# Fitting a minibinder to a DUF317 domain

The target, a DUF317 domain-containing protein from Streptomycetaceae, poses a problem of mixed chemistry. Its strands present aromatic and small nonpolar side chains close to charged ones, with loops around them. A binder must cover the greasy patches while leaving nearby polar groups with partners or access to water.

Target sequence: MLDNPSHHTRDALADAASTGPHPRTPPLAASTDDGRAWLTDPGAPHHVLATLRDAGWGVAEDRSANVYTSSPDACAFVRFTPEHPGGARGPLWEVAVDDHRGDDWTQTFDDSTPSELVHAFVTALLTTRRRTESV

Starting 86-residue binder: SNRFDYKRRYKFKQEDLERLYRELQEEAKKSEDPEQYKPVLNIFRAAIERGDGILSQRKVEIILLQYEDKDLEELLEFFEEKLEEA

Computed backbone of the complex, before any changes:
């Protein structure tokens, strides 16, 4: 059974749209039109991941270049999944918080979200001060 | 709608968590990339320190993604106790 791309031959018919994901031009420094083209350029994940590693998070990469990270207290997780396991589709980034009491939340970012904005979100997660619990 | 059940939790005996933690530490020492074990080791260490034996669905999924080829998956199924919240 051809699990591989005899599909490939059929996909050649779809290949007309084969401008696959690619690094875009450098970030917007002086865009003068709508000023918004960079907002859909994902860029590279390296600064997000380095920030987490520098903050002491555990960082693991699988064979498909997906990256799984968890905070030292296991209350927060950031996942970068360019190649979702099993070929599934899903968000490029997931940030998850689990407070061990049954409350949690998740924020995802798709493959058009600039990594600079993901980085800002993660940085805020790392630096937000703990608050006194309010009633 | 969707099939994600974020309320699902798993209960483990403390001694089982401690045993799994030690086994994973030994696997990490033998691995050519010991750092890849840190996310899962963080999960086990935090659960052991809390002492309640509870792992959320999300934490179990992270464990299984990292170790699907190991006997760990069978052990999790064997000792699994599902906790459901209303």
């Amino acid at each position: 059974m051809l699990d591989n791309p005899s599909h490939h031959t059929r996909d050649a018919l779809a290949d007309a749209a084969s401008t696959g994901p690619h690094p875009r031009t450098p970030p917007l420094a002086a865009s003068t039109d709508d000023g918004r083209a960079w907002l859909t350029d994902p860029g590279a994940p390296h600064h997000v991941l380095a920030t987490l590693r520098d903050a002491g998070w555990g960082v693991a990469e699988d064979r498909s270049a997906n990256v799984y990270t968890s905070s030292p207290d296991a209350c927060a997780f950031v996942r970068f999944t360019p190649e979702h396991p099993g070929g599934a589709r899903g968000p490029l980034w997931e940030v998850a918080v689990d407070d061990h009491r049954g409350d949690d939340w998740t924020q995802t970012f798709d493959d058009s979200t600039p990594s600079e904005l993901v980085h800002a979100f993660v940085t805020a997660l790392l630096t937000t001060r703990r608050r006194t619990e309010s009633v | 709608s969707n099939r994600f059940d974020y309320k699902r939790r798993y209960k483990f005996k403390q001694e089982d968590l401690e045993r799994l933690y030690r086994e994973l530490q030994e696997e990490a020492k033998k691995s050519e990339d010991p750092e890849q074990y840190k996310p899962v080791l963080n999960i086990f260490r935090a659960a052991i320190e809390r002492g309640d034996g509870i792992l959320s669905q999300r934490k179990v999924e992270i464990i299984l993604l990292q170790y699907e080829d190991k006997d760990l998956e069978e052990l999790l199924e064997f000792f699994e106790e599902k906790l459901e919240e209303a």

All structures and outcomes here are computational predictions about the interface, and none is measured. Each candidate carries mutations in the binder and is compared with the current lead, initially the starting design.

## The aromatic patch and its borders

Isoleucine 43 to leucine is predicted to bind far more weakly than the current lead. The binder's Ile43, in helix 2, rests on the target's Phe77, whereas the leucine candidate has no reliable docked position. The two side chains are equally large and greasy, so the placement of the branch probably matters.

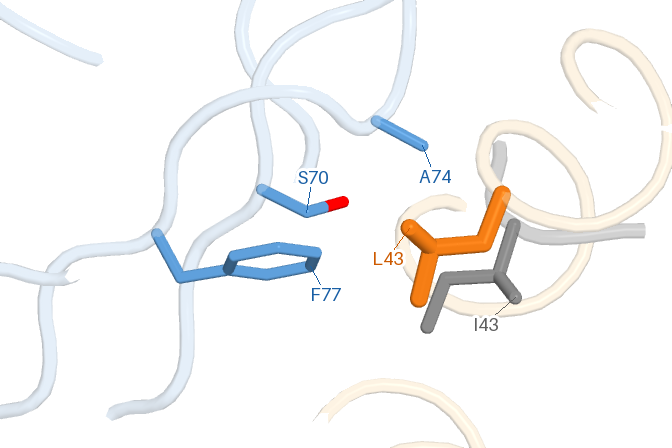
Isoleucine 43 to leucine, overlaid on the earlier pose near target Ser70, Ala74 and Phe77, with the old side chain gray, the new one orange and target residues blue. Each close-up shows one of several predicted models, with close polar atoms joined by dashes; the text goes by what most predictions agree on, which may be fewer bonds.

The arginine 58 to valine variant loses much of its predicted affinity. From helix 3, Arg58 forms a salt bridge with the target's Glu94, lies against Ala96 and hydrogen-bonds to Thr106. Short, nonpolar valine can supply neither polar interaction, and its placement on the target is uncertain.

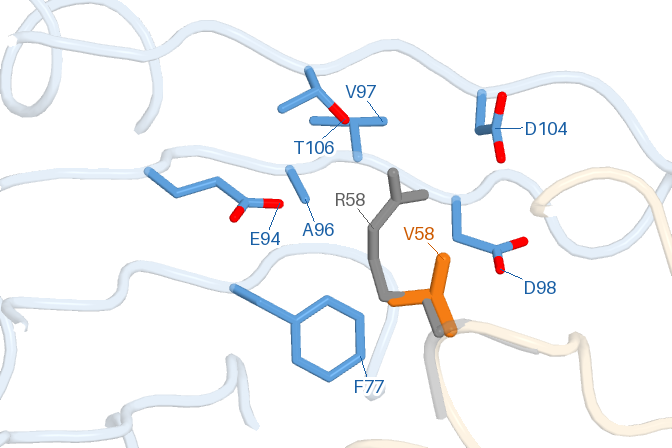
Arginine 58 to valine, overlaid on the earlier pose near target Glu94, Ala96 and Thr106.

Isoleucine 62 to leucine with glutamine 66 to arginine probably makes a much worse binder. In helix 3, Ile62 also touches the target's Phe77, while Gln66 only grazes Ala60 and Tyr68. No convincing complex emerges, and the altered shape cannot be separated from the added charge.

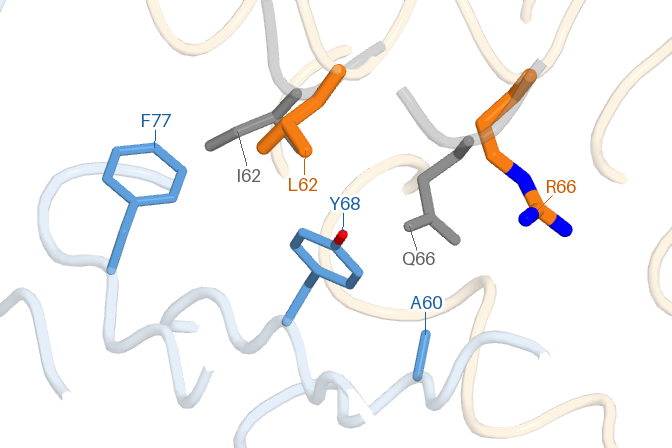
Isoleucine 62 to leucine and glutamine 66 to arginine, overlaid on the earlier pose near target Ala60, Tyr68 and Phe77.

If isoleucine 62 to methionine and leucine 65 to aspartate are tested together, the prediction puts them far behind the current lead. Leu65 covers the target's Tyr68 and Pro85, next to Ile62 on Phe77. A carboxylate suits those rings poorly, but with both residues changed and the docking unresolved, either mutation could be responsible.

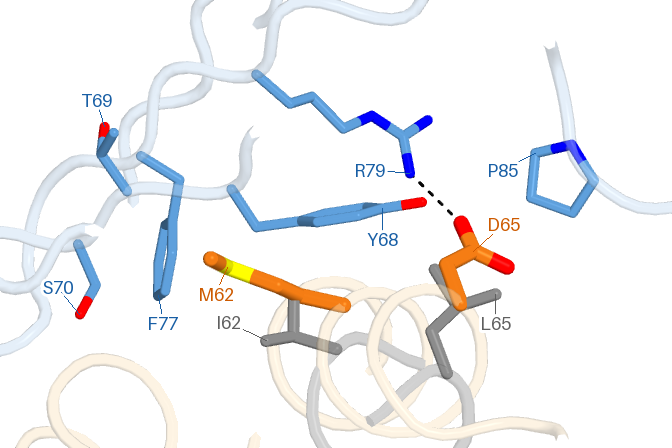
Leucine 65 to aspartate and isoleucine 62 to methionine, near target Tyr68, Phe77 and Pro85.

Glutamine 36 to tryptophan plus proline 39 to tyrosine makes predicted binding much weaker. In helix 2, Gln36 meets the target's Ala60, and Pro39 fits against Gly58, Val59 and Ala60 while making a backbone hydrogen bond to Ser70. The candidate finds no dependable fit, perhaps because this close approach leaves little room for large rings.

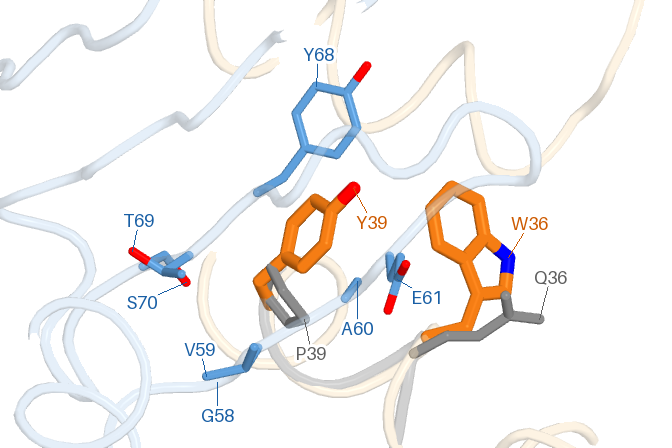
Proline 39 to tyrosine and glutamine 36 to tryptophan, overlaid on the earlier pose near target Gly58, Val59, Ala60 and Ser70.

Against the current lead, glutamate 35 to tryptophan with arginine 58 to serine is computed to be far weaker. Glu35 merely brushes the target's Val59, and serine lacks the reach and charge of Arg58. The complex is poorly defined, as with valine at 58, though tryptophan may contribute.

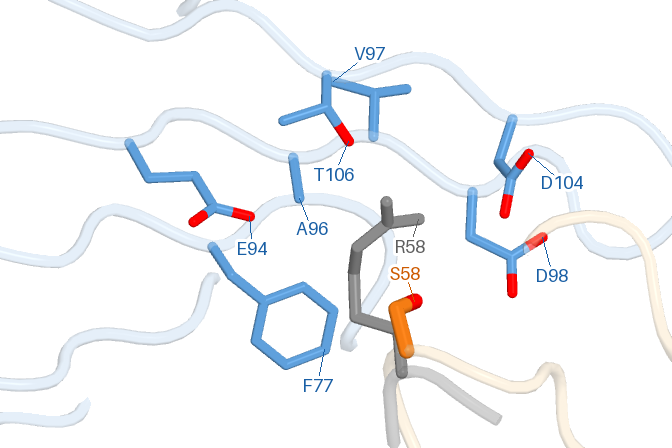
Arginine 58 to serine, near target Glu94, Ala96 and Thr106.

The arginine 58 to glutamate variant roughly keeps its predicted affinity and is not carried forward. The salt bridge to the target's Glu94 gives way to two neighboring negative charges, so the contacts do not explain this tolerance. A fairly long, polar side chain may matter more here than the sign of its charge.

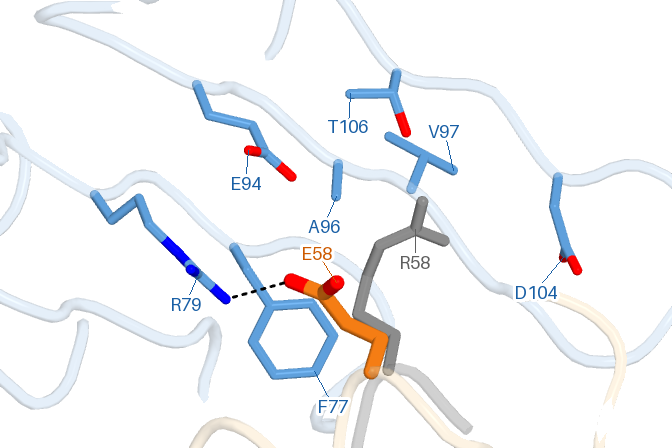
Arginine 58 to glutamate, near target Arg79, Glu94 and Thr106.

Isoleucine 43 to arginine with alanine 46 to isoleucine is probably a much worse binder. A charged group replaces the nonpolar contact with the target's Phe77, and extra bulk arrives where Ala46 skims Asp73 and Ala74. Either could account for the lack of a credible binding mode.

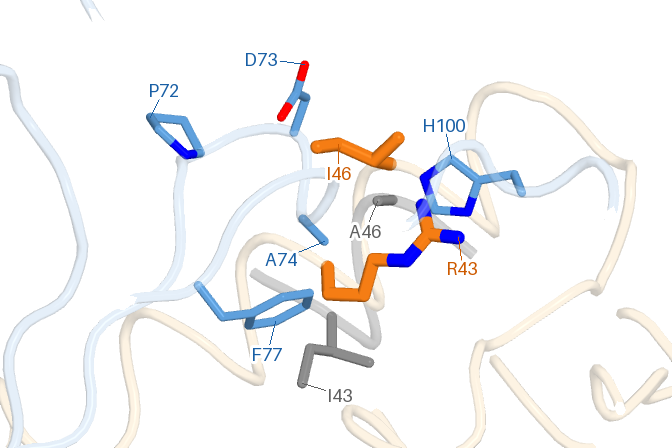
Isoleucine 43 to arginine and alanine 46 to isoleucine, overlaid on the earlier pose near target Asp73, Ala74 and Phe77.

## The helical face and its polar contacts

If alanine 46 to serine and isoleucine 62 to tyrosine are tested together, they should come out ahead in predicted binding, and this candidate becomes the current lead. Where Ile62 touched the target's Phe77, Tyr62 also reaches Thr69 and Ser70. Ser46 holds no consistent contact. The binder shifts, and its Gln36 and Asn42 gain hydrogen bonds to the target backbone at Val59 and Pro72, while some packing along Gly58 to Ala60 is lost. The ring's wider coverage is a plausible cause, although neither mutation is tested alone.

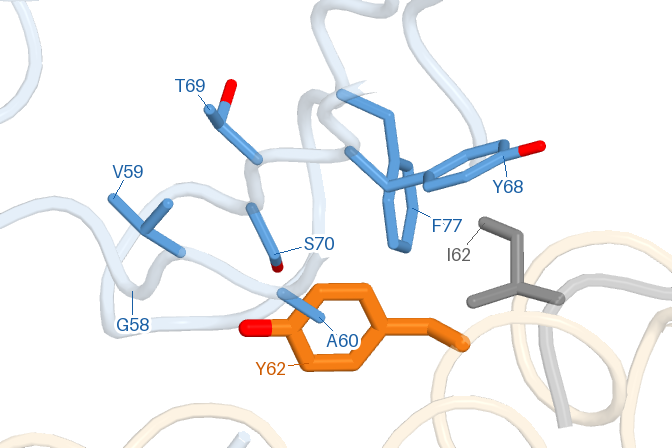
Isoleucine 62 to tyrosine, near target Thr69, Ser70 and Phe77.

Tyrosine 6 to leucine plus glutamate 61 to arginine makes modelled binding much weaker. Tyr6, in a loop, hardly reaches the target's Glu94 and Asp104, but Glu61 in helix 3 forms a salt bridge with Arg79. Reversing that charge could create repulsion, though the pair yields no trustworthy structure to confirm it.

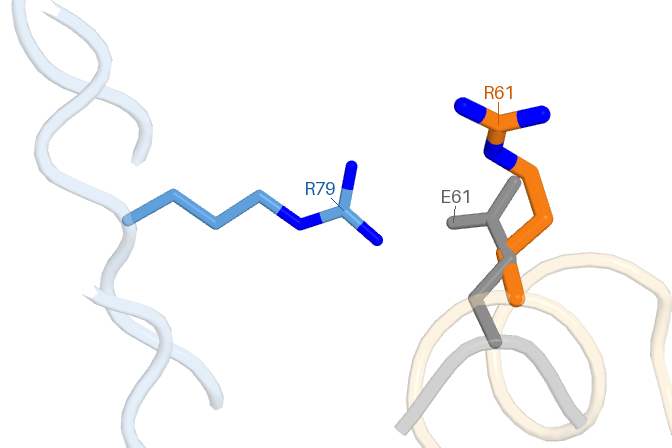
Glutamate 61 to arginine, overlaid on the earlier pose near target Arg79.

Arginine 58 to valine, now made in the current lead, is predicted to be weaker. Valine keeps a contact with the target's Phe77 but gives up those with Glu94, Ala96 and Thr106. Removing a positive charge from beside the target's Arg79 apparently does not compensate, nor do new contacts elsewhere with Thr106 and His100.

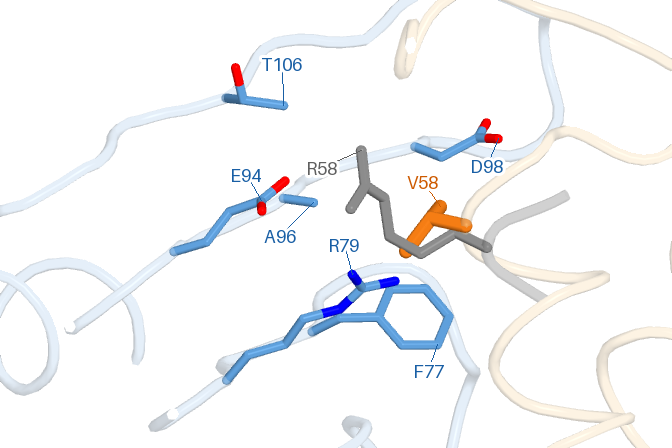
Arginine 58 to valine, near target Phe77, Arg79, Glu94, Ala96 and Thr106.

The variant with lysine 38 to tyrosine and lysine 59 to leucine suffers a large loss of predicted affinity. Lys38 leans on the target's Pro72, and Lys59 lies across Phe77 and Asp98. Lysine offers a greasy stem and a charged tip, which may suit such mixed surroundings. With the docking in doubt, neither mutation can be singled out.

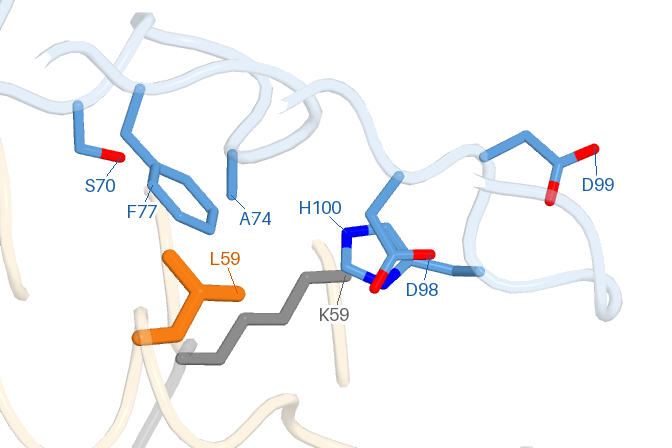
Lysine 59 to leucine, near target Phe77 and Asp98.

Asparagine 42 to leucine probably gives a far worse binder. Asn42, in helix 2, hydrogen-bonds to the target backbone at Pro72 and touches Asp73. Leucine is similar in size but cannot make that bond, which may be why it fails to settle into a clear position.

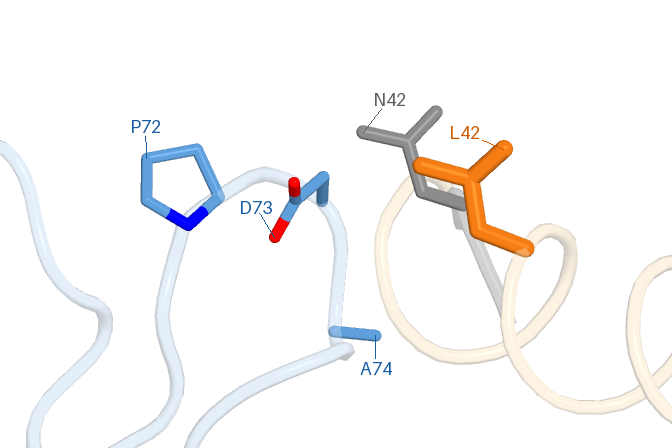
Asparagine 42 to leucine, near target Pro72 and Asp73.

If glutamate 61 to glutamine is tested, it should fall far behind the current lead in predicted binding. Glutamine preserves the shape but removes the charge that pairs with the target's Arg79, and the docking becomes unreliable. This single mutation suggests that the negative charge itself matters.

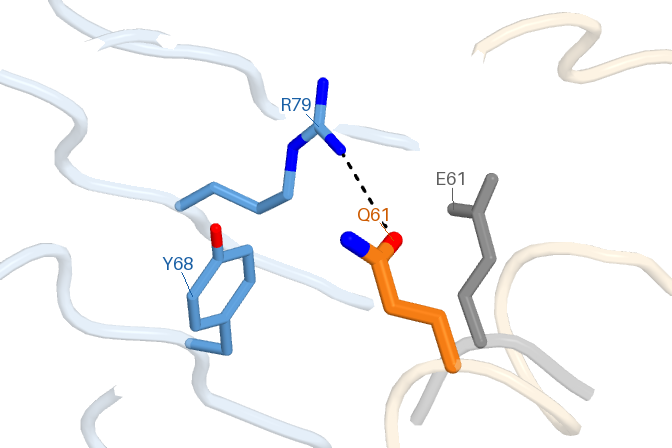
Glutamate 61 to glutamine, near target Tyr68 and Arg79.

## The rim and the loop contacts

Glutamine 66 to isoleucine with glutamate 73 to threonine makes predicted binding much stronger, and both are carried forward. Gln66 grazed the target's Ala60, and Ile66 only brushes Val59 and Ala60. Position 73, in helix 4, has no lasting contact before or after. The binder shifts and brings its Asp69 against the target's Ala60, but these small changes do not explain so large a gain.

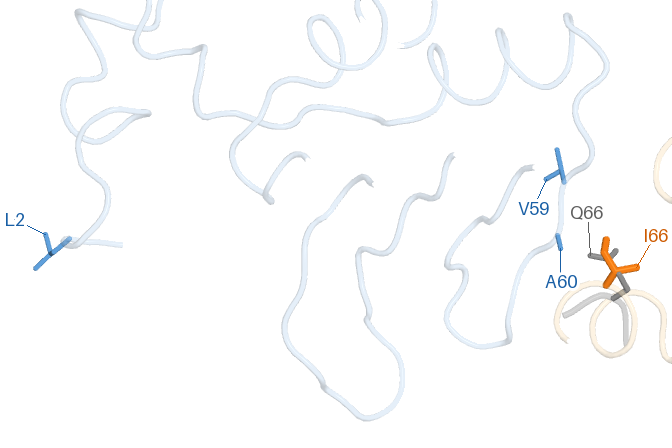
Glutamine 66 to isoleucine, near target Leu2, Val59 and Ala60.

Compared with the current lead, aspartate 33 to asparagine is predicted to be stronger, and it takes over as lead. Neither version of this loop residue touches the target consistently, so the effect is presumably indirect. As the binder moves, its Gln36 trades contacts with the target's Gly58 and Val59 for packing on Ala60 and a hydrogen bond to the Glu61 backbone. The binder's Lys38 leaves Pro72 and bonds to the Gly56 backbone.

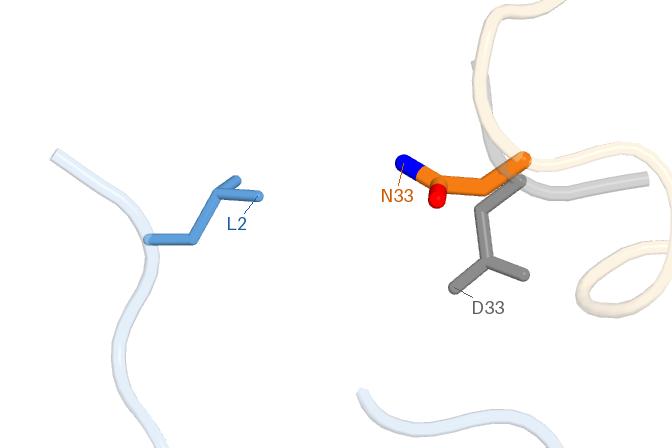
Aspartate 33 to asparagine, with the old binder overlaid on the new pose, near target Leu2.

The variant with arginine 9 to isoleucine and arginine 50 to aspartate loses predicted affinity. Arg9, in strand 1, skims the target's His100 to Gly102 loop, while isoleucine brushes only Gly102. Position 50 touches His100 either way. The contacts explain little, though losing positive charge near an acidic surface may be costly.

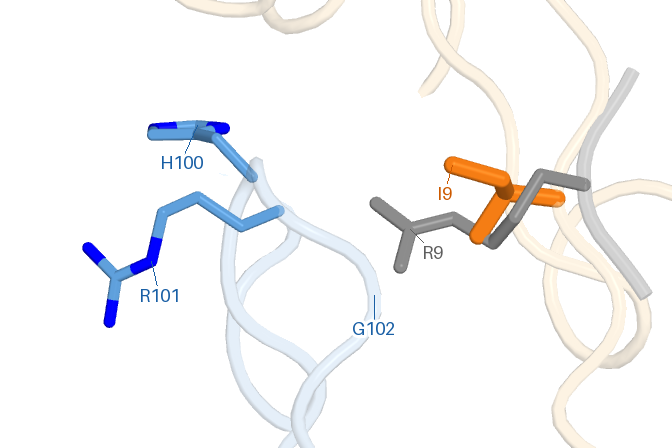
Arginine 9 to isoleucine, near target His100, Arg101 and Gly102.

Asparagine 42 to threonine with arginine 58 to histidine is probably a much worse binder. In the current lead, Asn42 hydrogen-bonds to the target's Ser70 side chain and the Ser70 and Ser71 backbone; threonine bonds to the Pro72 backbone instead. His58 still covers Phe77 and Ala96, but a hydrogen bond to Glu94 replaces arginine's salt bridges with Glu94 and Asp98 and its bond to Thr106. The binder shifts, undoing the latest gains at its Gln36 and Lys38. Both mutations may contribute.

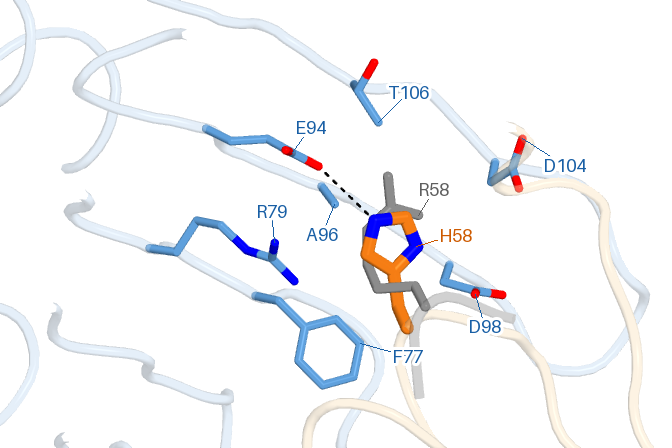
Arginine 58 to histidine, near target Phe77, Glu94, Ala96, Asp98 and Thr106.

## The whole interface

The best design combines aspartate 33 to asparagine, alanine 46 to serine, isoleucine 62 to tyrosine, glutamine 66 to isoleucine and glutamate 73 to threonine. Its interface is confidently modelled, and it is predicted to bind far better than the start.

Final sequence: SNRFDYKRRYKFKQEDLERLYRELQEEAKKSENPEQYKPVLNIFRSAIERGDGILSQRKVEYILLIYEDKDLTELLEFFEEKLEEA

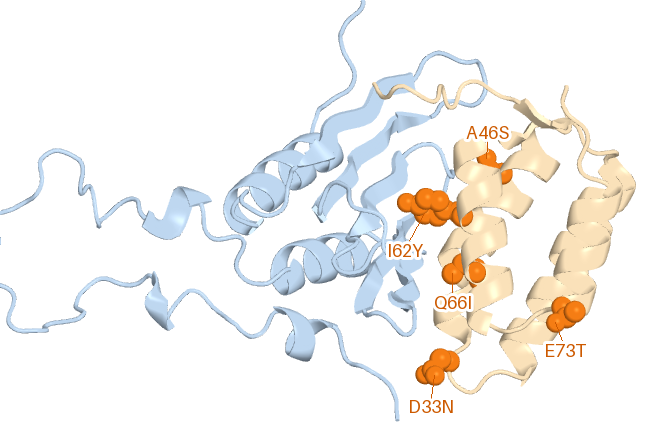
The final complex, with the target pale blue, the binder pale orange and side chains that differ from the start as orange spheres.

The predictions favor a binder that covers the target's Phe77 with isoleucine at 43 and tyrosine at 62, and keeps nonpolar Leu65 over Tyr68 and Pro85. Compact Pro39 fits the target's Gly58 to Ala60 stretch, and the amide of Asn42 serves the loop around Ser70 and Ser71. Position 61 needs a negative charge facing the target's Arg79. Position 58 prefers a long, charged side chain, with arginine reaching Glu94, Asp98 and Thr106 in the final model.

The same predictions argue against reshaping Ile43, neutralizing Glu61, or putting nonpolar residues at 42 or 58. Large rings at 36 and 39 also fare poorly, at least together. They favor keeping the peripheral Asn33 and the pair Ile66 and Thr73, whose modelled benefits come with a shift of the binder on the target and little direct contact of their own.